User: What surface does this 68-residue minibinder cover on its target, a TnsA endonuclease N-terminal domain-containing protein from the Terrabacteria group?

Target: MLLPHEQVRFAHNSERQFAKLLDFYGVAWEYEPRTFVLEADRDGNPVQAFTPDFYLPAFDQFIEITTLNQKLVTKKNRKARRLREQHPDVQIKVLYQRDYLHLLVKYGLEPPSQMLEQLGPPQPLDLFPETPERRQSA

Starting binder: NPWRLNMRALYRKLRMFRRYLRRLQGRAAAGLYELLMLIFGDEPDAAEVFAEMRRLYAEYEAEQAAAQ

Here is the predicted structure of the unmutated complex.
């Protein structure tokens, strides 16, 4: 019998890991269940939308997973803030992968090496990648 | 008043924690508390709710030890 996290194709491994942890606790979850329109043009066409990664129905809680990439964290926090402003009855948390990955390792659901891999930049061997389009045009 | 709505949401979470705690083994119950702290620990007025959760967890542990 497949666990719920084994039945979904996640966009990122961090999301699969969170779902695996939720399955360990028996906490029900829905993956990307709702898209919120944050900005629309004058004709009503969506210009910016936001689909939180998870919804936890038992807690009426949306979750957005993030890593330590500073630009992505800032962007995701801005989207969460806009969502709360437009939908004040919606509860959303931006949750760092590192924090819940610690729980997965603690309970033997992921190997300790996952902590090192998830904290690193793109592979160290690419510190000096051959960058084919590294020119600033102007 | 957004503070009053947040308190109702936090007390709903306390009810769900109590419900899940009764279904879990001790290891998993401790982890559930930690997970809820990660998700909800920075909510306004969370301290009272999490103090109650710690108390419920301590009672659960005492019951499990007595059952051994």

Reply: It covers a largely hydrophobic patch that includes the target's helical residues Y25, L103 and Y107, loop residue F59, and strand residues Q61, I63 and K93. All structures and outcomes here are computed predictions, not measurements. Each candidate is compared with the template, the best design so far.

User: In binder helix 2, I39 rests against target Q61, I63 and K93. Does I39Y leave predicted binding intact?

Reply: No, it severely impairs predicted binding. The candidate cannot be placed reliably on the target, perhaps because tyrosine is too bulky for the space against the strands.

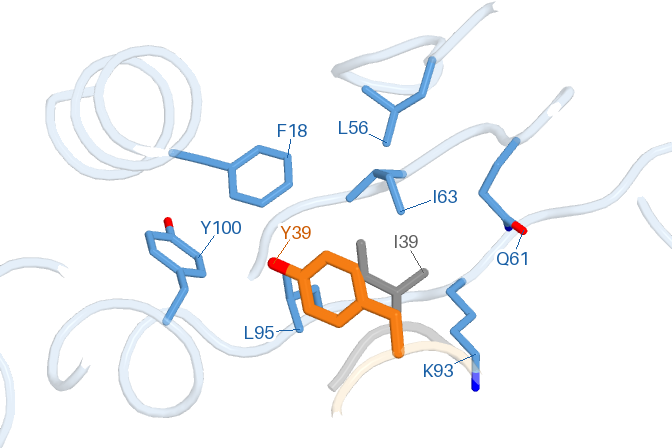
I39Y near target L56, Q61, I63 and K93, with the old side chain gray, the new one orange and target residues blue. Here and below, any dashes link polar atoms that lie close in one sampled model; the description keeps to bonds found in a majority of the models.

User: Binder loop residue R27 touches target Y107 and makes a backbone hydrogen bond to it, while R54 in helix 3 has no stable target contact. Do R27K and R54E together strengthen modelled binding?

Reply: No, modelled binding stays about the same, and the template stands. K27 lets go of the target, but binder A28 gains contacts with target Y25 and Y107, which may compensate.

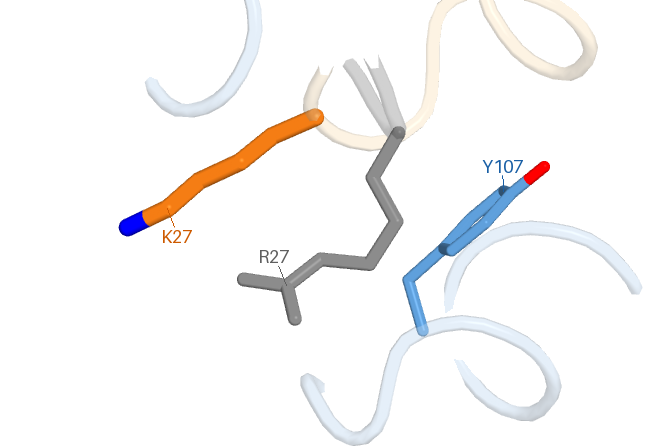
R27K beside target Y107.

User: L36 in binder helix 2 leans on target F59. True or false: L36M makes a weaker predicted binder.

Reply: False, it is predicted to be stronger, and L36M enters the template. M36 touches the same F59, so the flexible, unbranched methionine may simply fit the ring better.

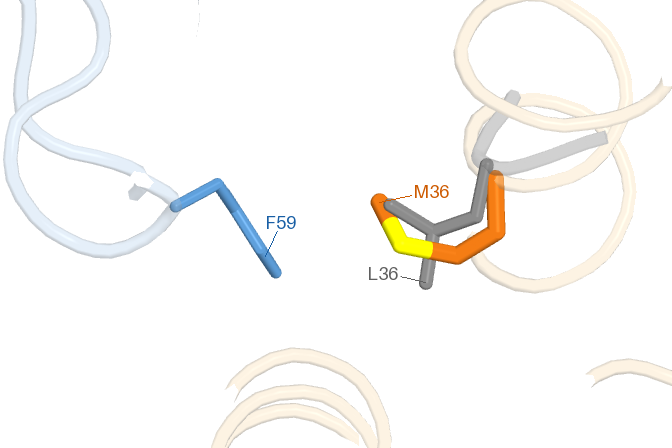
L36M beside target F59, with the old binder laid onto the new pose.

User: R23 in binder helix 1 grazes target G26. Is predicted binding lost with R23Y?

Reply: Yes, predicted binding declines. Y23 only brushes target Y25, and binder R27 stops resting on target Y107. The new ring apparently offers little in return.

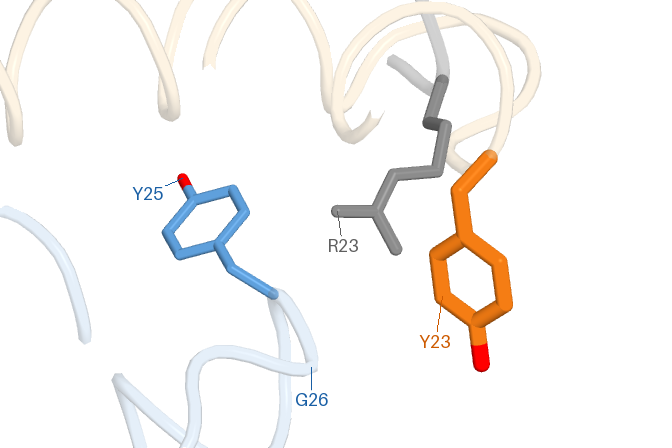
R23Y near target Y25 and G26.

User: Binder M16, in helix 1, touches target A58 and F59, and binder F40, in helix 2, touches target F59 and Q61. With M16E and F40Y, is computed binding stronger or weaker?

Reply: Weaker, as computed. E16 keeps both neighbours, while Y40 keeps only Q61. A charge beside a hydrophobic loop or the lost aromatic contact could each be responsible.

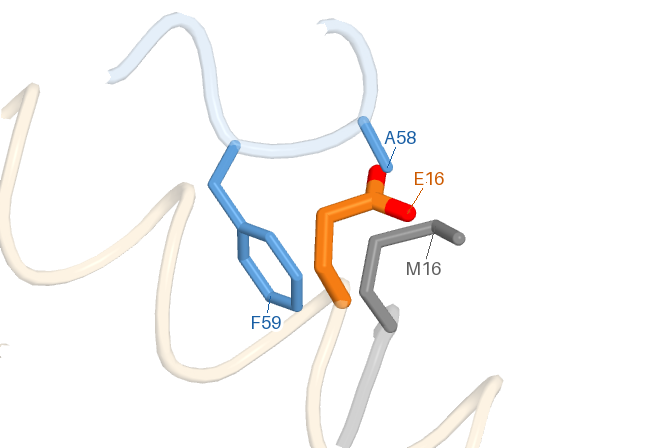
M16E beside target A58 and F59.

User: G31 in binder helix 2 makes a backbone hydrogen bond to target Y107. Tell me whether G31F improves predicted affinity.

Reply: No, predicted affinity drops. F31 reaches target L21, Y25, L103 and Y107, but the binder shifts, gaining contacts early in helix 1 while its Y20, L24 and A28 each lose one. The ring probably acts as a wedge where glycine allows a close approach.

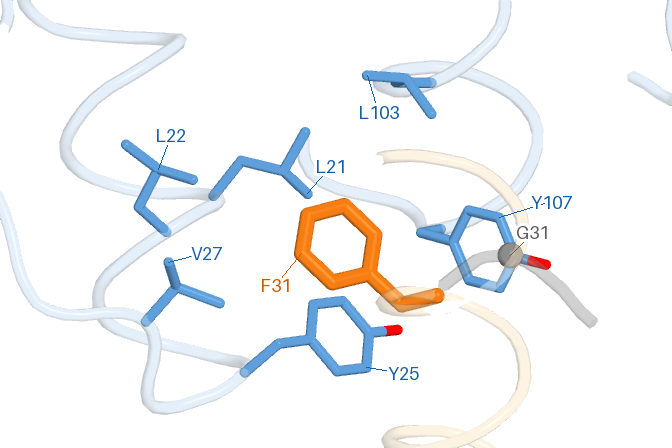
G31F among target L21, Y25, L103 and Y107.

User: Binder F40 lies against target F59 and Q61. Does F40K leave modelled binding intact?

Reply: No, modelled binding suffers greatly. K40 still touches both, and even hydrogen-bonds to Q61 and the F59 backbone. Those bonds seem a poor trade for losing an aromatic ring and partly shielding a charge from water.

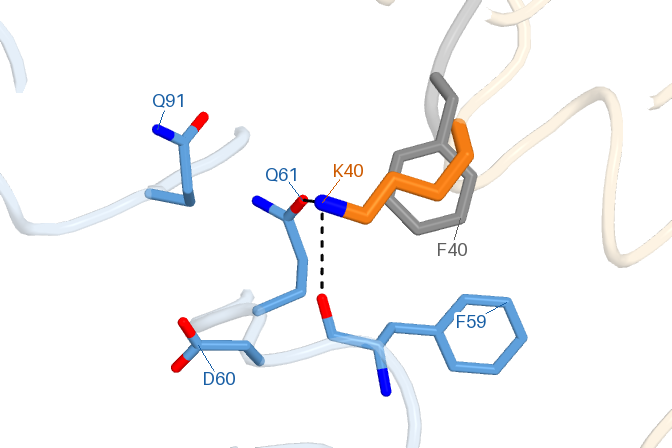
F40K near target F59, D60, Q61 and Q91.

User: Binder M16 contacts target A58 and F59, and binder R27 contacts target Y107. Do M16W and R27Y strengthen predicted binding?

Reply: No, predicted binding gets weaker. W16 meets target V27 and F59, and Y27 skims target F24. The binder shifts, and its Y20 loses target V27 and F59. Tryptophan may crowd Y20 out, though the two mutations cannot be separated.

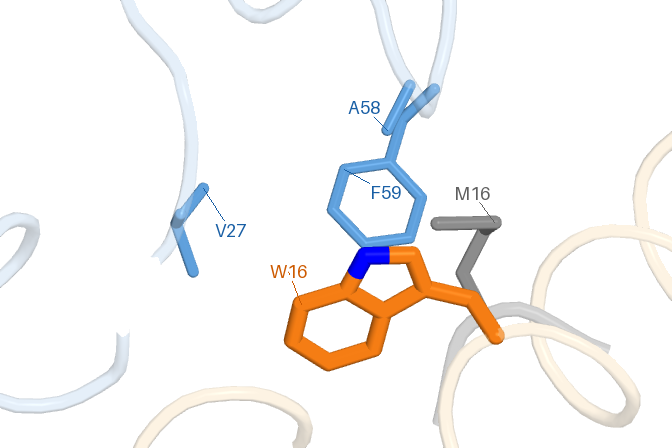
M16W near target V27, A58 and F59.

User: True or false: M16I alone, at that same contact with target A58 and F59, weakens expected binding.

Reply: True, it is expected to weaken. I16 keeps both partners. Binder L32 gains a backbone hydrogen bond to target Y25, while binder R27 leaves target Y107. These contacts give no clear explanation, but branched isoleucine may suit the helix and the fit less well than methionine.

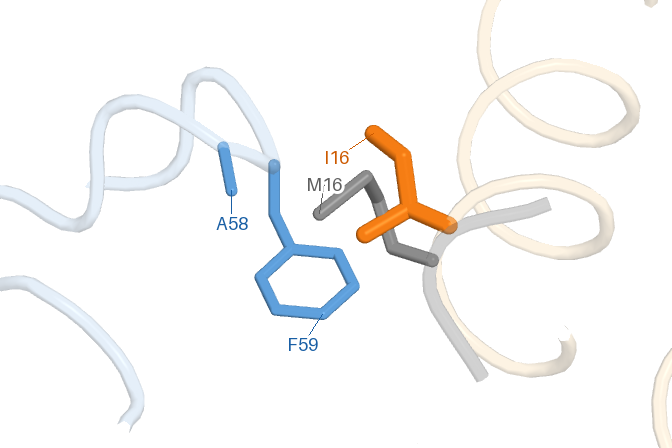
M16I beside target A58 and F59.

User: Binder M36 sits on target F59. Is predicted binding lost with M36R?

Reply: Yes, predicted binding declines steeply. R36 hardly reaches F59, and the binder adopts a different pose. Since leucine and methionine both hold that contact, the position likely needs a nonpolar side chain.

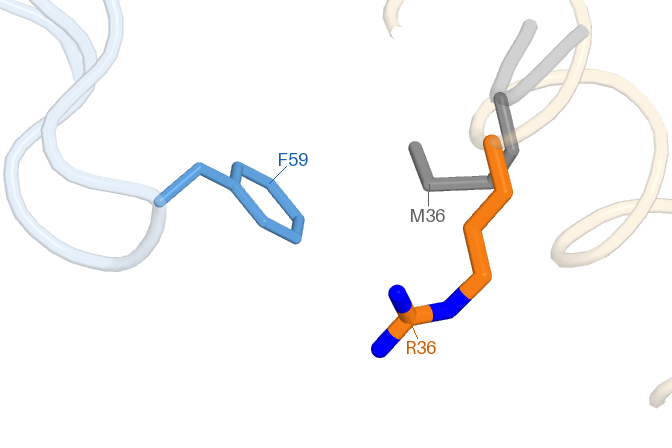
M36R beside target F59.

User: R12 in binder helix 1 touches target A58 and F59. Is the R12L candidate's modelled binding stronger or weaker?

Reply: Neither, it is modelled as about equal, so the template keeps R12. L12 retains only F59. Elsewhere, binder A28 replaces R27 against target Y107, and binder L32 hydrogen-bonds to target Y25. The charge at position 12 appears dispensable.

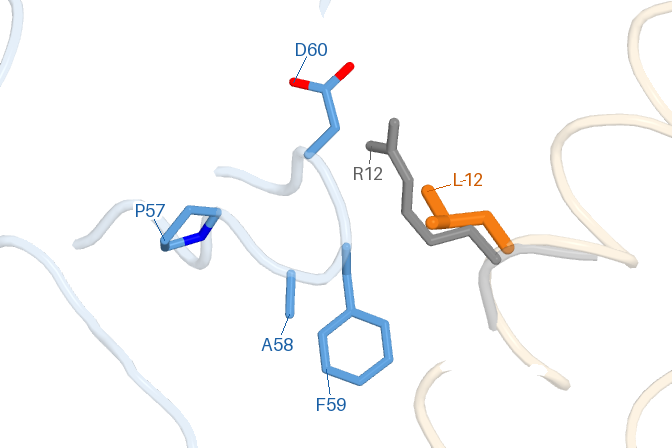
R12L near target P57, A58, F59 and D60.

User: M37 in binder helix 2 has no lasting target contact, and binder loop residue D42 forms a salt bridge with target K93. Do M37R and D42E improve predicted affinity?

Reply: No, predicted affinity drops sharply, and no dependable binding arrangement emerges. The longer glutamate might misalign the salt bridge, or arginine might disturb the binder's own packing. Neither mutation can be singled out.

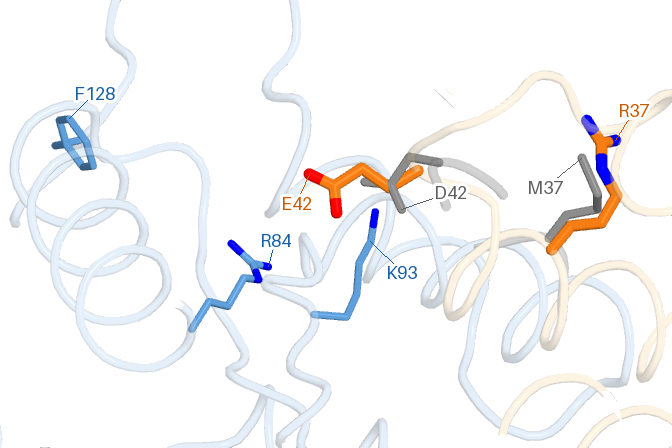
D42E and M37R with target R84, K93 and F128.

User: L5 in binder helix 1 makes no consistent contact with the target. Does L5I leave computed binding intact?

Reply: Yes, and computed binding improves, so L5I joins L36M in the template. I5 has no regular target partner either, so contacts do not explain the gain.

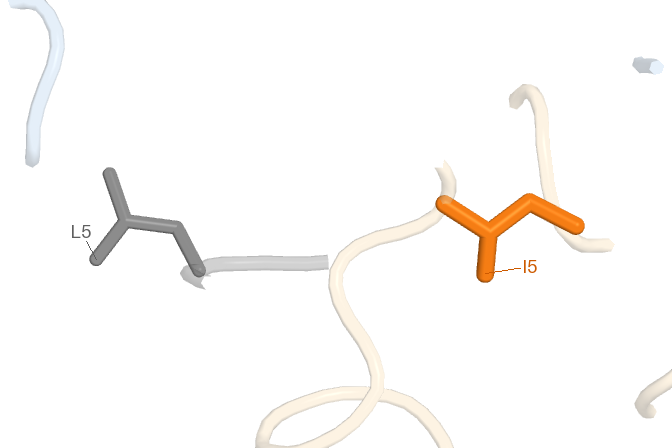
L5I, with the old binder laid onto the new pose and no target residue near enough to draw.

User: Y20 in binder helix 1 spans target G26, V27, A58 and F59. Does Y20E strengthen predicted binding?

Reply: No, predicted binding gets much weaker. E20 holds only A58 and F59. Binder R12 also loses F59, and binder L38 trades target L103 for L95. A carboxylate is probably ill suited to bridging these two nonpolar loops.

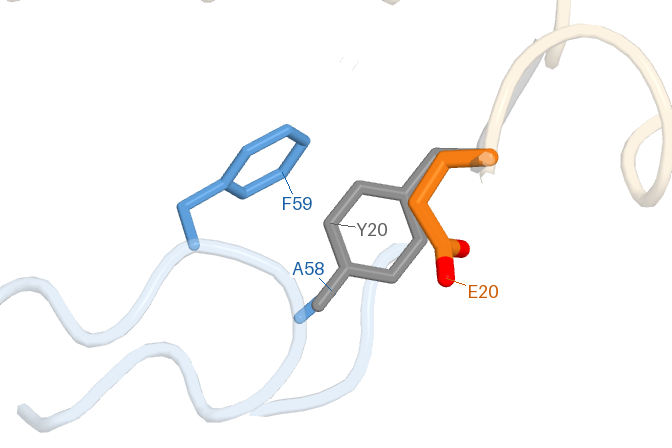
Y20E beside target A58 and F59, with the old binder laid onto the new pose.

User: Binder Y20 bridges those loops, while binder loop residue A28 touches target F24 and makes a backbone hydrogen bond to target Y25. True or false: Y20L with A28R weakens modelled binding.

Reply: False; modelled binding barely shifts, and the template is unchanged. L20 covers target V27 and F59, R28 just brushes Y25, and binder E34 picks up target L127. Leucine seems to preserve the essential hydrophobic bridge, although opposing effects could be cancelling.

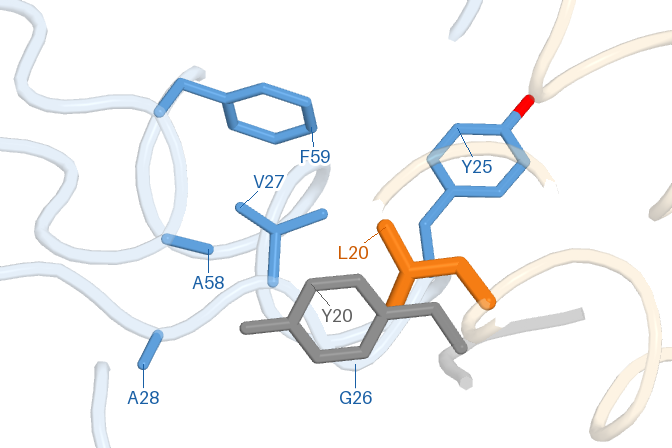
Y20L near target G26, V27, A58 and F59.

User: Binder F40 contacts target F59 and Q61, while binder loop residue P44 has no settled target partner. Is predicted binding lost with F40Y and P44E?

Reply: Yes, predicted binding declines. Y40 hydrogen-bonds to Q61 but leaves F59, as does binder R12, and binder L38 loses target L103. Both candidates carrying F40Y lose that ring contact and fare worse, which suggests the hydroxyl is unwelcome, though neither isolates it.

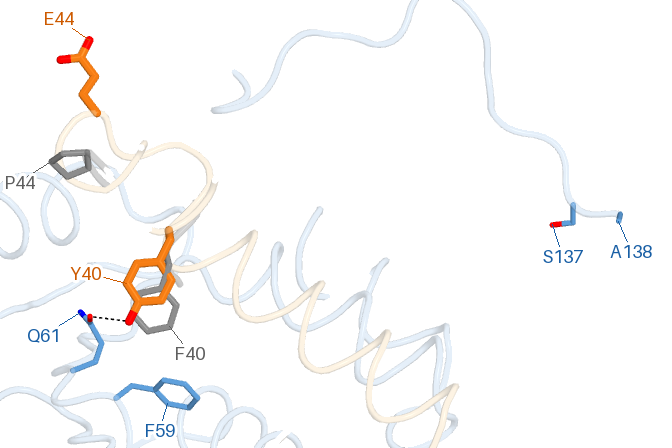
F40Y and P44E with target F59, Q61, S137 and A138.

User: Binder Y20 covers target G26, V27, A58 and F59, and binder loop residue E43 grazes target Q61 and Q91. With Y20L and E43L, is predicted binding stronger or weaker?

Reply: Stronger, by prediction, and both mutations enter the template. L20 touches V27 and F59, and L43 settles against Q91. Binder K13 gains F59 and a hydrogen bond to Q91, and binder R27 bonds to the target F24 backbone, while binder R12 and A28 each lose a contact. L43 may extend the packing along the strands, but it is never tested alone.

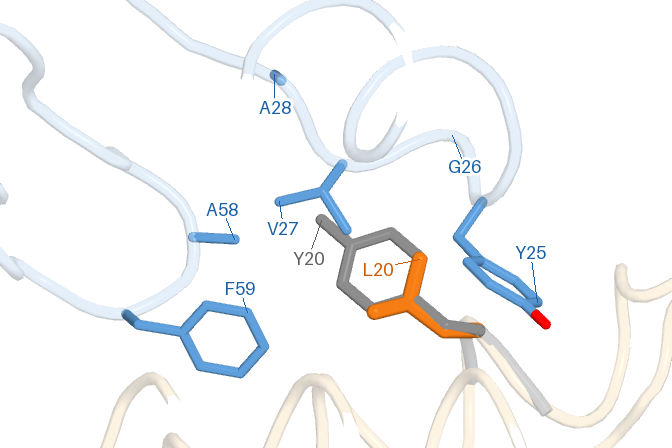
Y20L with target G26, V27, A58 and F59.

User: Which design is best overall?

Reply: The one carrying L5I, Y20L, L36M and E43L. It is predicted to bind far better than the starting binder, with a confidently modelled interface.

Best design: NPWRINMRALYRKLRMFRRLLRRLQGRAAAGLYELMMLIFGDLPDAAEVFAEMRRLYAEYEAEQAAAQ

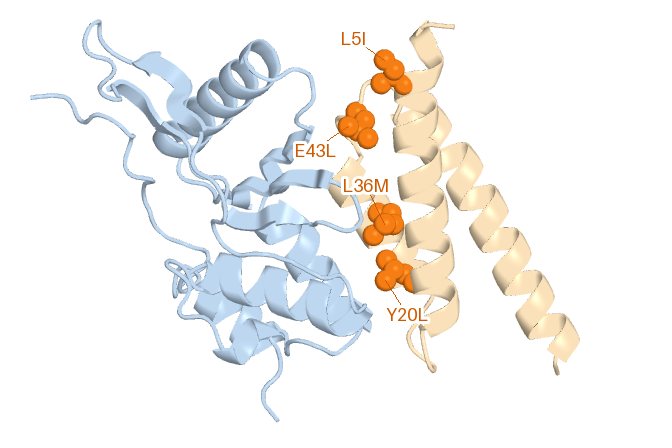
The whole final complex, with the target pale blue, the binder pale orange and side chains that differ from the start as orange spheres.

User: What does this target want from a binder?

Reply: The predictions favor a hydrophobic cluster around target F59, with binder methionines at 16 and 36, phenylalanine at 40, and leucine or tyrosine at 20. Along the target's strands, they favor isoleucine at binder position 39. The best design also sets its L43 on target Q91 and pairs its D42 with target K93, though neither is assessed alone.

Against the target's helices, the predictions favor glycine over phenylalanine at binder position 31, where the surrounding backbone hydrogen-bonds to target Y25 and Y107. Binder L35 and L38 add packing there, and binder E34 forms a salt bridge with target K106, but these three go unvaried.

The predictions argue against charges at binder positions 20, 36 and 40, bulky rings at 31 and 39, and trading nonpolar contact with target F59 for extra hydrogen bonds.